# Tuning a nanobody against a bacterial cupin

The target is a bacterial cupin domain-containing protein, possibly one domain of it, and the binder is a 119-residue nanobody. Every structure and binding outcome here is computed, with no experimental measurement.

Target sequence: MFVMNEEGKKFDLKEGIHSTIKGFGGGLMAVENKFEEGAVAPDHKHVHEQIAYIVSGEFEFSLNGEKRLLKAGDSLYAASQEEHGCVCIKAGTVLDVFSPQREDFLQR

Starting design: QVQLQESGGGLVQSGGSLRLSCAASRNISSFVFMGWYRQAPGNQRELVASISRGGIIRYVDSVKGRFTISRDIAENTVYLQMNSLNPEDTAVYYCKGTLTGGGDAFSYWGKGTQVTVSS

In silico complex, binder last:
Amino acid sequence: MFVMNEEGKKFDLKEGIHSTIKGFGGGLMAVENKFEEGAVAPDHKHVHEQIAYIVSGEFEFSLNGEKRLLKAGDSLYAASQEEHGCVCIKAGTVLDVFSPQREDFLQR
Amino acid sequence: QVQLQESGGGLVQSGGSLRLSCAASRNISSFVFMGWYRQAPGNQRELVASISRGGIIRYVDSVKGRFTISRDIAENTVYLQMNSLNPEDTAVYYCKGTLTGGGDAFSYWGKGTQVTVSS
């Protein structure tokens, strides 16, 4: 499955967070999340393991209550049911990878 | 209910200073994001400075070194110290705060305070 830059299912994850599904297949899903400054992904948890990779911008990420500034090239691993969230400090893009795929995103 | 109230605006000569205050009706340590924004006539509202709950501060380039954002948790107040003001800083300044609840984020705005910098 190729997904070109202009392609992929789009939806707004939260206010100021614009999502594009960049690939999926049962065991994996990649989602590109473009954040406006000040946009917040509230702390939450899910069964899916997740890697968040910072493509651009600056983000205060929370993982189980511990907060850290992430910039381009930085990443986070959240195990199943680990609480995580972020605040966009400088507008940018986060690539989120889930295992297994987020079925709820396919229904959007 | 969440209320944010700005104060400290006014008229000042170029090179002068002002301190803006944003009083919150809720404990400001609860806000995951707080920021100062400004809007000049004919322009979009733009970020000036922000502070996250974790204490991460950002300034836009045009105000770096001149403006300082800070917060006083005991007074439930966020400040913007504005030094070396110039006429291009003239705008209505707004305070924004973001809370989370029920899996969502909610942003709240003050009504704004006018800052006018004369040459």

Target residues are always labelled as such; all others belong to the nanobody. In the starting design, V32 and F33 of CDR1 cover a nonpolar patch formed by target G38, V40 and V87. In CDR2, S52 and the G54 backbone hydrogen-bond to target E60, while R58 forms a salt bridge with target E37. CDR3 lies over target V40 and P42, and holds target K14 through the G103 backbone and a salt bridge from D104.

## 1. S52I + A105P

S52I + A105P ranks lower than the start. I52 trades a hydrogen bond for packing against target E60 and I89, and G54 also loses its bond to that glutamate. P105 reaches beyond target V40 to target K14 and P42, but the added packing may not repay the lost bonds.

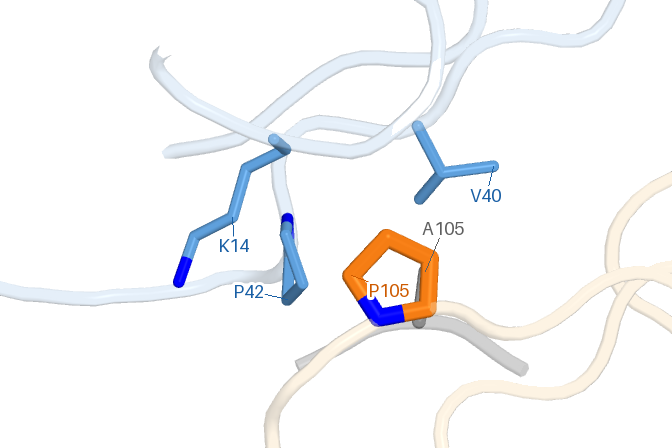
A105P beside target K14, V40 and P42, with the old side chain gray, the new one orange and target residues blue. Here and below, any dashes link polar atoms that lie close in one sampled model; the text follows the consensus of the predictions, so the two can differ.

## 2. G54R + K96T + G103L

Predicted affinity falls sharply with G54R + K96T + G103L, and no reliable pose emerges. Both glycines normally bond through their backbones, to target E60 and K14 respectively, and large side chains may disturb that geometry. K96, which grazes target G38, could also matter.

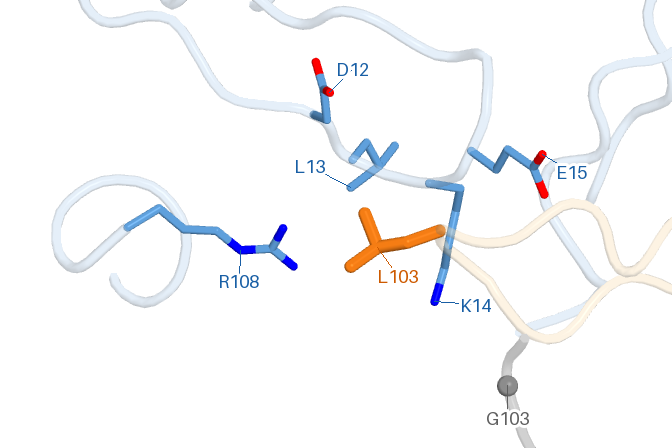
G103L laid onto the earlier pose, near target L13, K14 and E15.

## 3. V32K + G54S

V32K + G54S is predicted to be very harmful, and the binder's placement becomes uncertain. Lysine would put a charge where valine meets the hydrophobic target V40 and V87. That is a plausible cost, though it is not separated from the serine beside target E60.

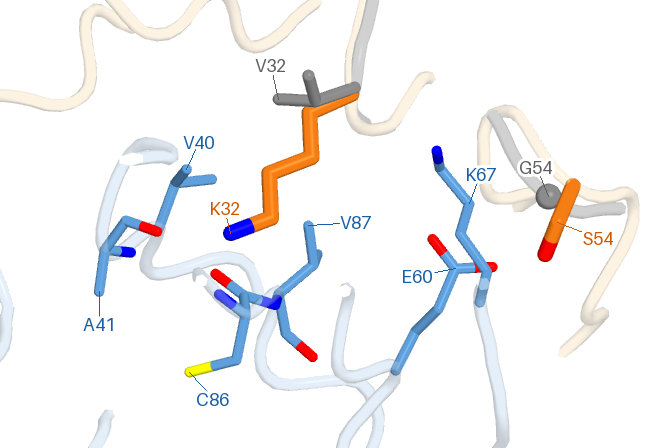
V32K + G54S overlaid on the earlier pose, near target V40, E60 and V87.

## 4. F33Y + D104E

F33Y + D104E is predicted to improve binding and becomes the current lead. Y33 still rests on target G38 and V87, and E104 keeps the salt bridge to target K14. Glutamate's extra reach might suit that bridge, but the unchanged contacts do not explain the gain.

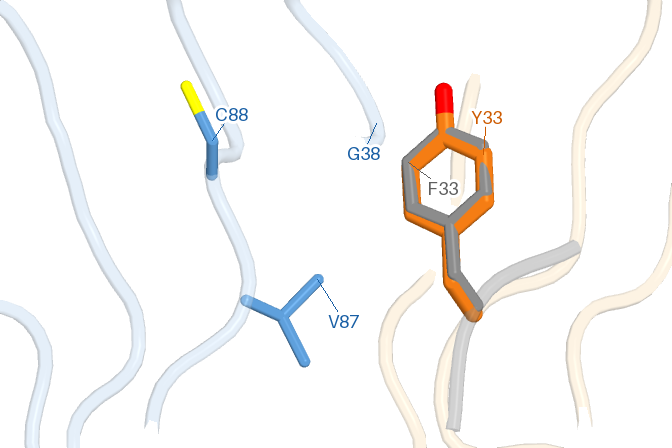
F33Y beside target G38, V87 and C88.

## 5. S30D + A105P + F106Y

The predicted effect of S30D + A105P + F106Y is negative. Positions 30 and 106 make no lasting contact before or after, while P105 again adds packing against target K14 and P42. The contacts offer no clear reason for the decline.

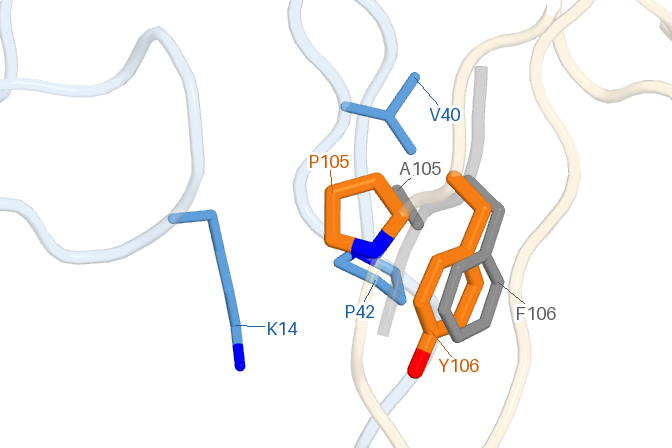
A105P + F106Y with target K14, V40 and P42.

## 6. Y33D + T100A + A105S

Y33D + T100A + A105S ranks far lower, with no dependable pose. The changes remove the ring over target G38 and V87, shorten the side chain at target P42 and put a hydroxyl by target V40. Together they probably strip away too much nonpolar contact.

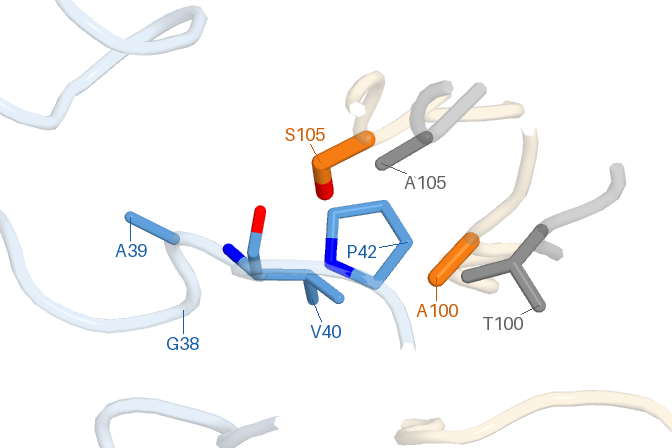
A105S + T100A laid onto the earlier pose, near target V40 and P42.

## 7. V32I + S52T + E104D

V32I + S52T + E104D is predicted to impair binding severely. All three positions keep their partners, and T52 adds packing against target E60 and I89, yet the G54 backbone loses its bond to target E60. That bond also disappears in the milder variant 1, so it seems insufficient to explain this drop.

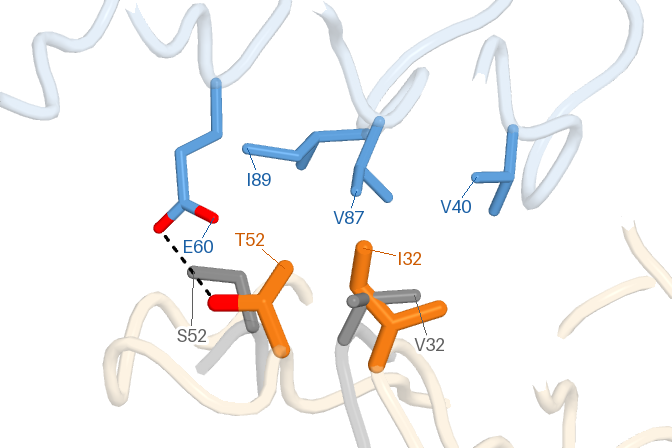
S52T + V32I beside target V40, E60, V87 and I89.

## 8. R58Y + A105P

With R58Y + A105P, predicted affinity falls steeply and the pose becomes unreliable. In the current lead, R58 pairs with target E37, bonds to the backbone of target I89 and lies against target K90. Tyrosine cannot supply the salt bridge, and since earlier P105 variants keep a pose, losing arginine is the likelier cause.

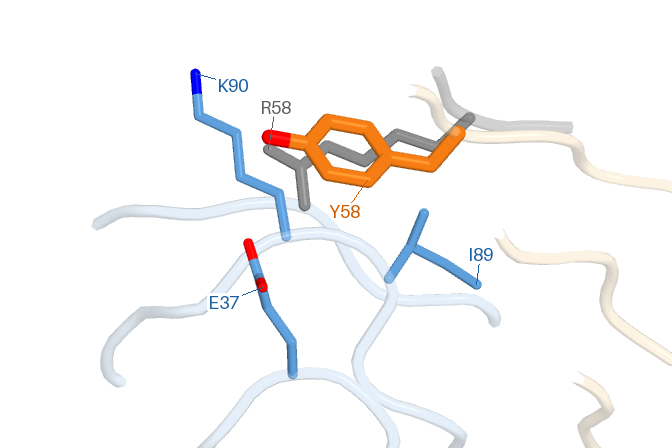
R58Y beside target E37, I89 and K90.

## 9. R58K + A105P

R58K + A105P has a strongly negative predicted effect and cannot be placed with confidence. Lysine keeps the charge but lacks arginine's flat guanidinium group, which donates several hydrogen bonds. Charge alone may be insufficient near target E37, although P105 again complicates the comparison.

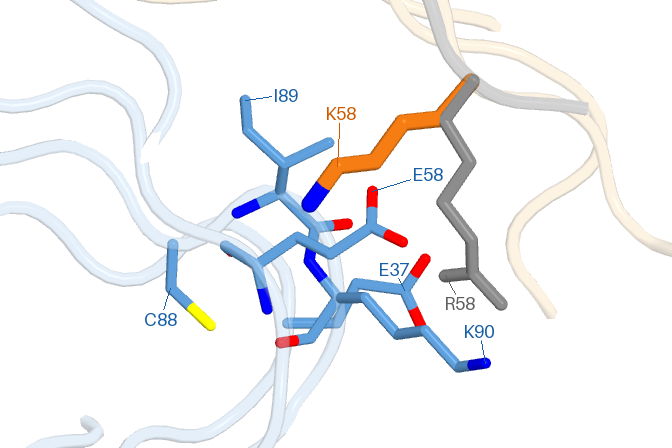
R58K overlaid on the earlier pose, near target E37, I89 and K90.

## 10. S52I + T100V + A105P

Predicted affinity rises with S52I + T100V + A105P, and all three changes enter the current lead. I52 lies against target E60 and I89 at the cost of the bonds from S52 and G54. V100 stays on target P42, P105 meets target K14 and P42, and S107 gains a backbone bond to target E15.

Two of these changes rank lower together in variant 1. Replacing threonine's hydroxyl with a methyl may suit the ring of target P42, but Y33 and E104 are also present now, so V100 cannot take sole credit.

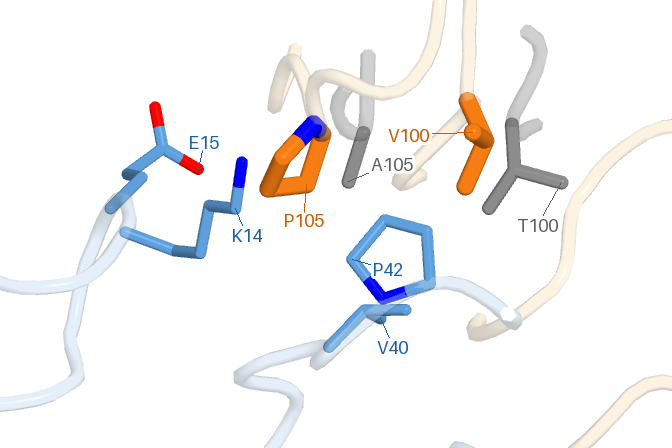
A105P + T100V beside target K14, E15, V40 and P42.

## 11. T98K + V100H + S107K

T98K + V100H + S107K ranks much lower and yields no trustworthy pose. Larger polar side chains at 98 and 100 may fit poorly over target V40 and P42. K107 could in principle pair with target E15, but it replaces a serine already bonded there.

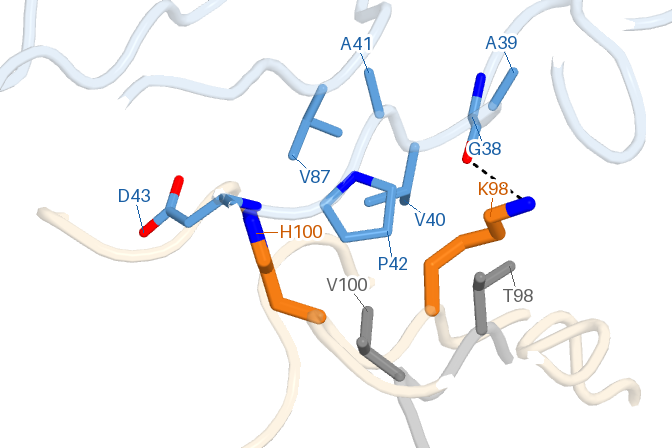
V100H + T98K near target G38, V40 and P42.

## 12. G54S + T98V

The predicted effect of G54S + T98V is positive, making it the current lead. S54 hydrogen-bonds to target E60, which glycine only grazes once I52 is present, plausibly restoring a polar partner for the carboxylate. V98, like threonine, just brushes target G38 and V40. I52 gains contact with target V87 while I56 leaves target I89, and neither change is tested alone.

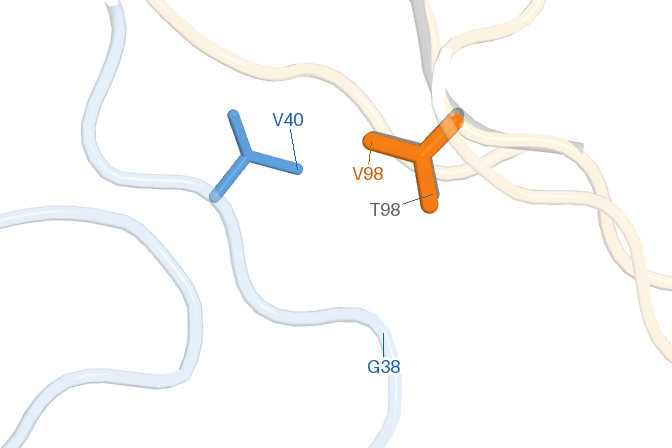
T98V beside target G38 and V40.

## 13. Y33L + F106R

Y33L + F106R is predicted to be highly harmful. L33 keeps contact with target G38 but loses target E37, and I52 slips off target V87. R106 remains as marginal at target E15 as phenylalanine, so the contacts point tentatively to the missing tyrosine.

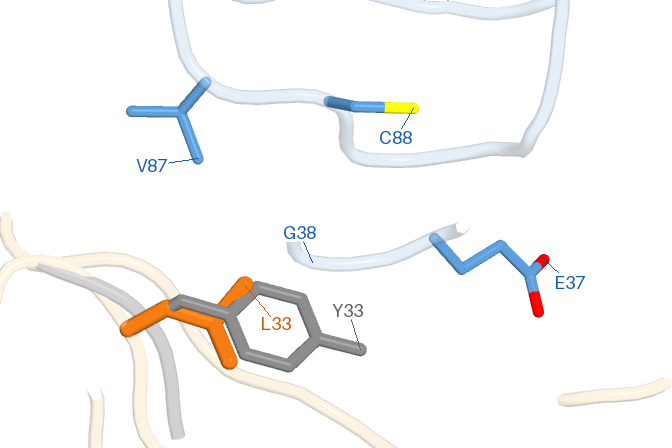
Y33L beside target E37, G38 and V87.

## 14. I52M + G103I

Predicted affinity falls a long way with I52M + G103I, and the pose is unresolved. Flexible methionine may not reproduce isoleucine's fit against target E60, V87 and I89. A branched residue at 103 could also distort the backbone that bonds to target K14.

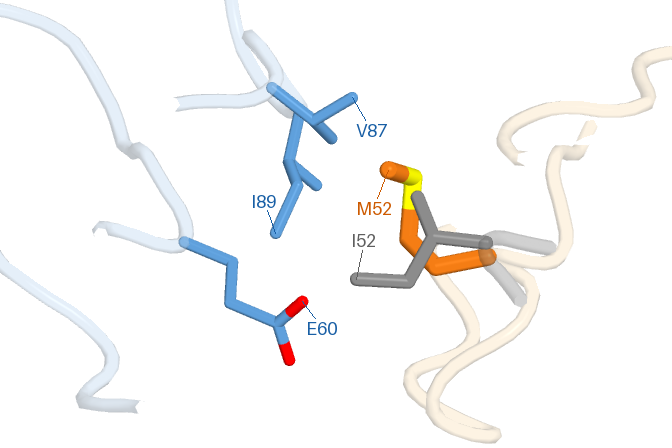
I52M laid onto the earlier pose, near target E60, V87 and I89.

## 15. Y33H + F106L

Y33H + F106L ranks lower than the current lead. H33 touches target G38 but gives up target E37, while L106 stays at the fringe of target E15. The decline is milder than in variant 13, perhaps because histidine retains a flat ring, though position 106 also differs.

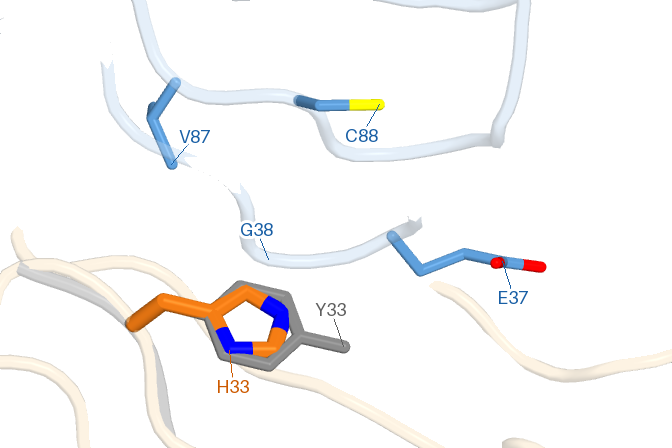
Y33H beside target E37, G38 and V87.

## 16. V32F + K96Q + F106R

V32F + K96Q + F106R is predicted to impair binding greatly, leaving no credible pose. Phenylalanine may be too bulky for valine's place against target V40 and V87. The variant also replaces K96, which now bonds to the backbone of target E37.

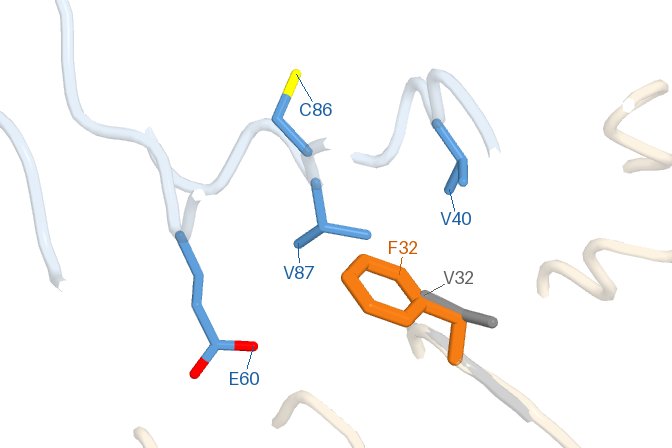
V32F overlaid on the earlier pose, near target V40 and V87.

## 17. I52P + G103A

For I52P + G103A, the predicted effect is strongly negative and the placement uncertain. Both changes restrict the backbone. Proline may reshape CDR2 near target E60 and I89, and even alanine may hinder the approach of CDR3 to target K14.

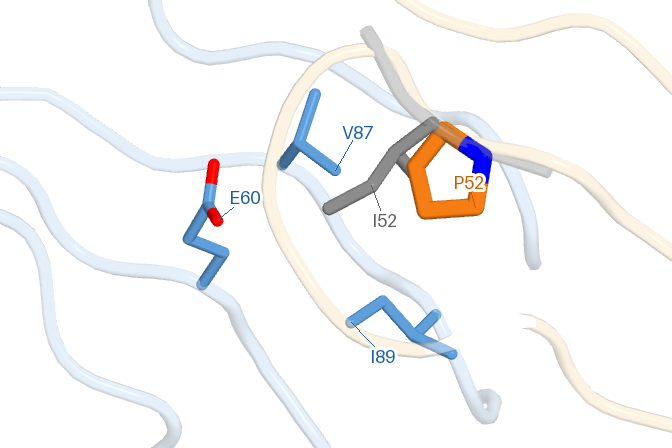
I52P laid onto the earlier pose, near target E60, V87 and I89.

## 18. Y33D + R58Y

Y33D + R58Y ranks far lower, without a settled pose. Both original residues contact target E37. Removing the salt bridge while placing a negative charge nearby probably turns attraction into repulsion.

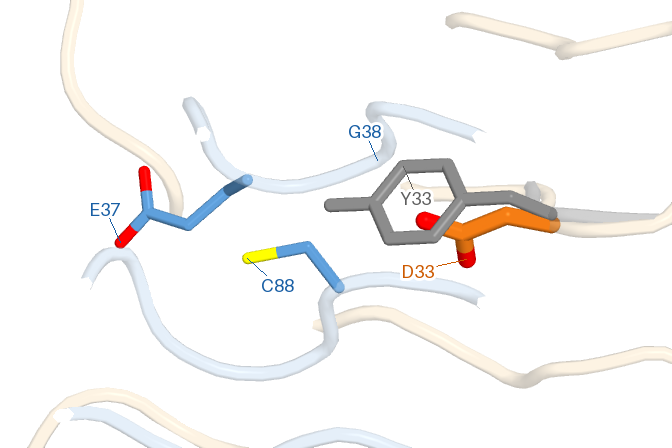
Y33D overlaid on the earlier pose, near target E37, G38 and C88.

## The final design and what the target favors

Variant 12 is the best overall and ranks far higher than the start, with a confidently predicted interface. It carries F33Y + S52I + G54S + T98V + T100V + D104E + A105P.

Final design: QVQLQESGGGLVQSGGSLRLSCAASRNISSFVYMGWYRQAPGNQRELVASIIRSGIIRYVDSVKGRFTISRDIAENTVYLQMNSLNPEDTAVYYCKGVLVGGGEPFSYWGKGTQVTVSS

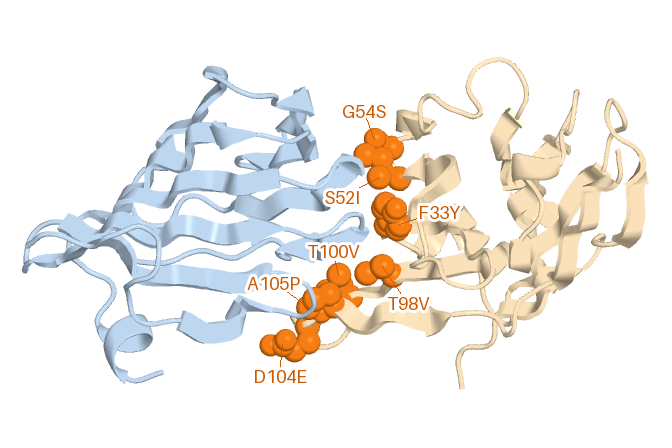
The final complex, with the target pale blue, the binder pale orange and side chains that differ from the start as orange spheres.

The predictions favor compact nonpolar side chains over the target's hydrophobic surface: V32 on target V40 and V87, I52 on target V87 and I89, and V100 and P105 on target P42. They also favor tyrosine at 33, spanning target E37 and G38.

Around this center, the preferred design gives the target's charged residues specific partners. R58 pairs with target E37 while K96 bonds to its backbone, and S54 and S107 offer small hydroxyl groups to target E60 and E15. An acidic E104 and the glycine backbone at 103 hold target K14.

The predictions argue against charge or bulk at 32, replacing Y33 or R58, adding a side chain at 103, and large polar residues at 98 and 100. Because every variant combines changes, these preferences are inferences and may depend on context: I52 and P105 appear in both a lower-ranked variant and the best design.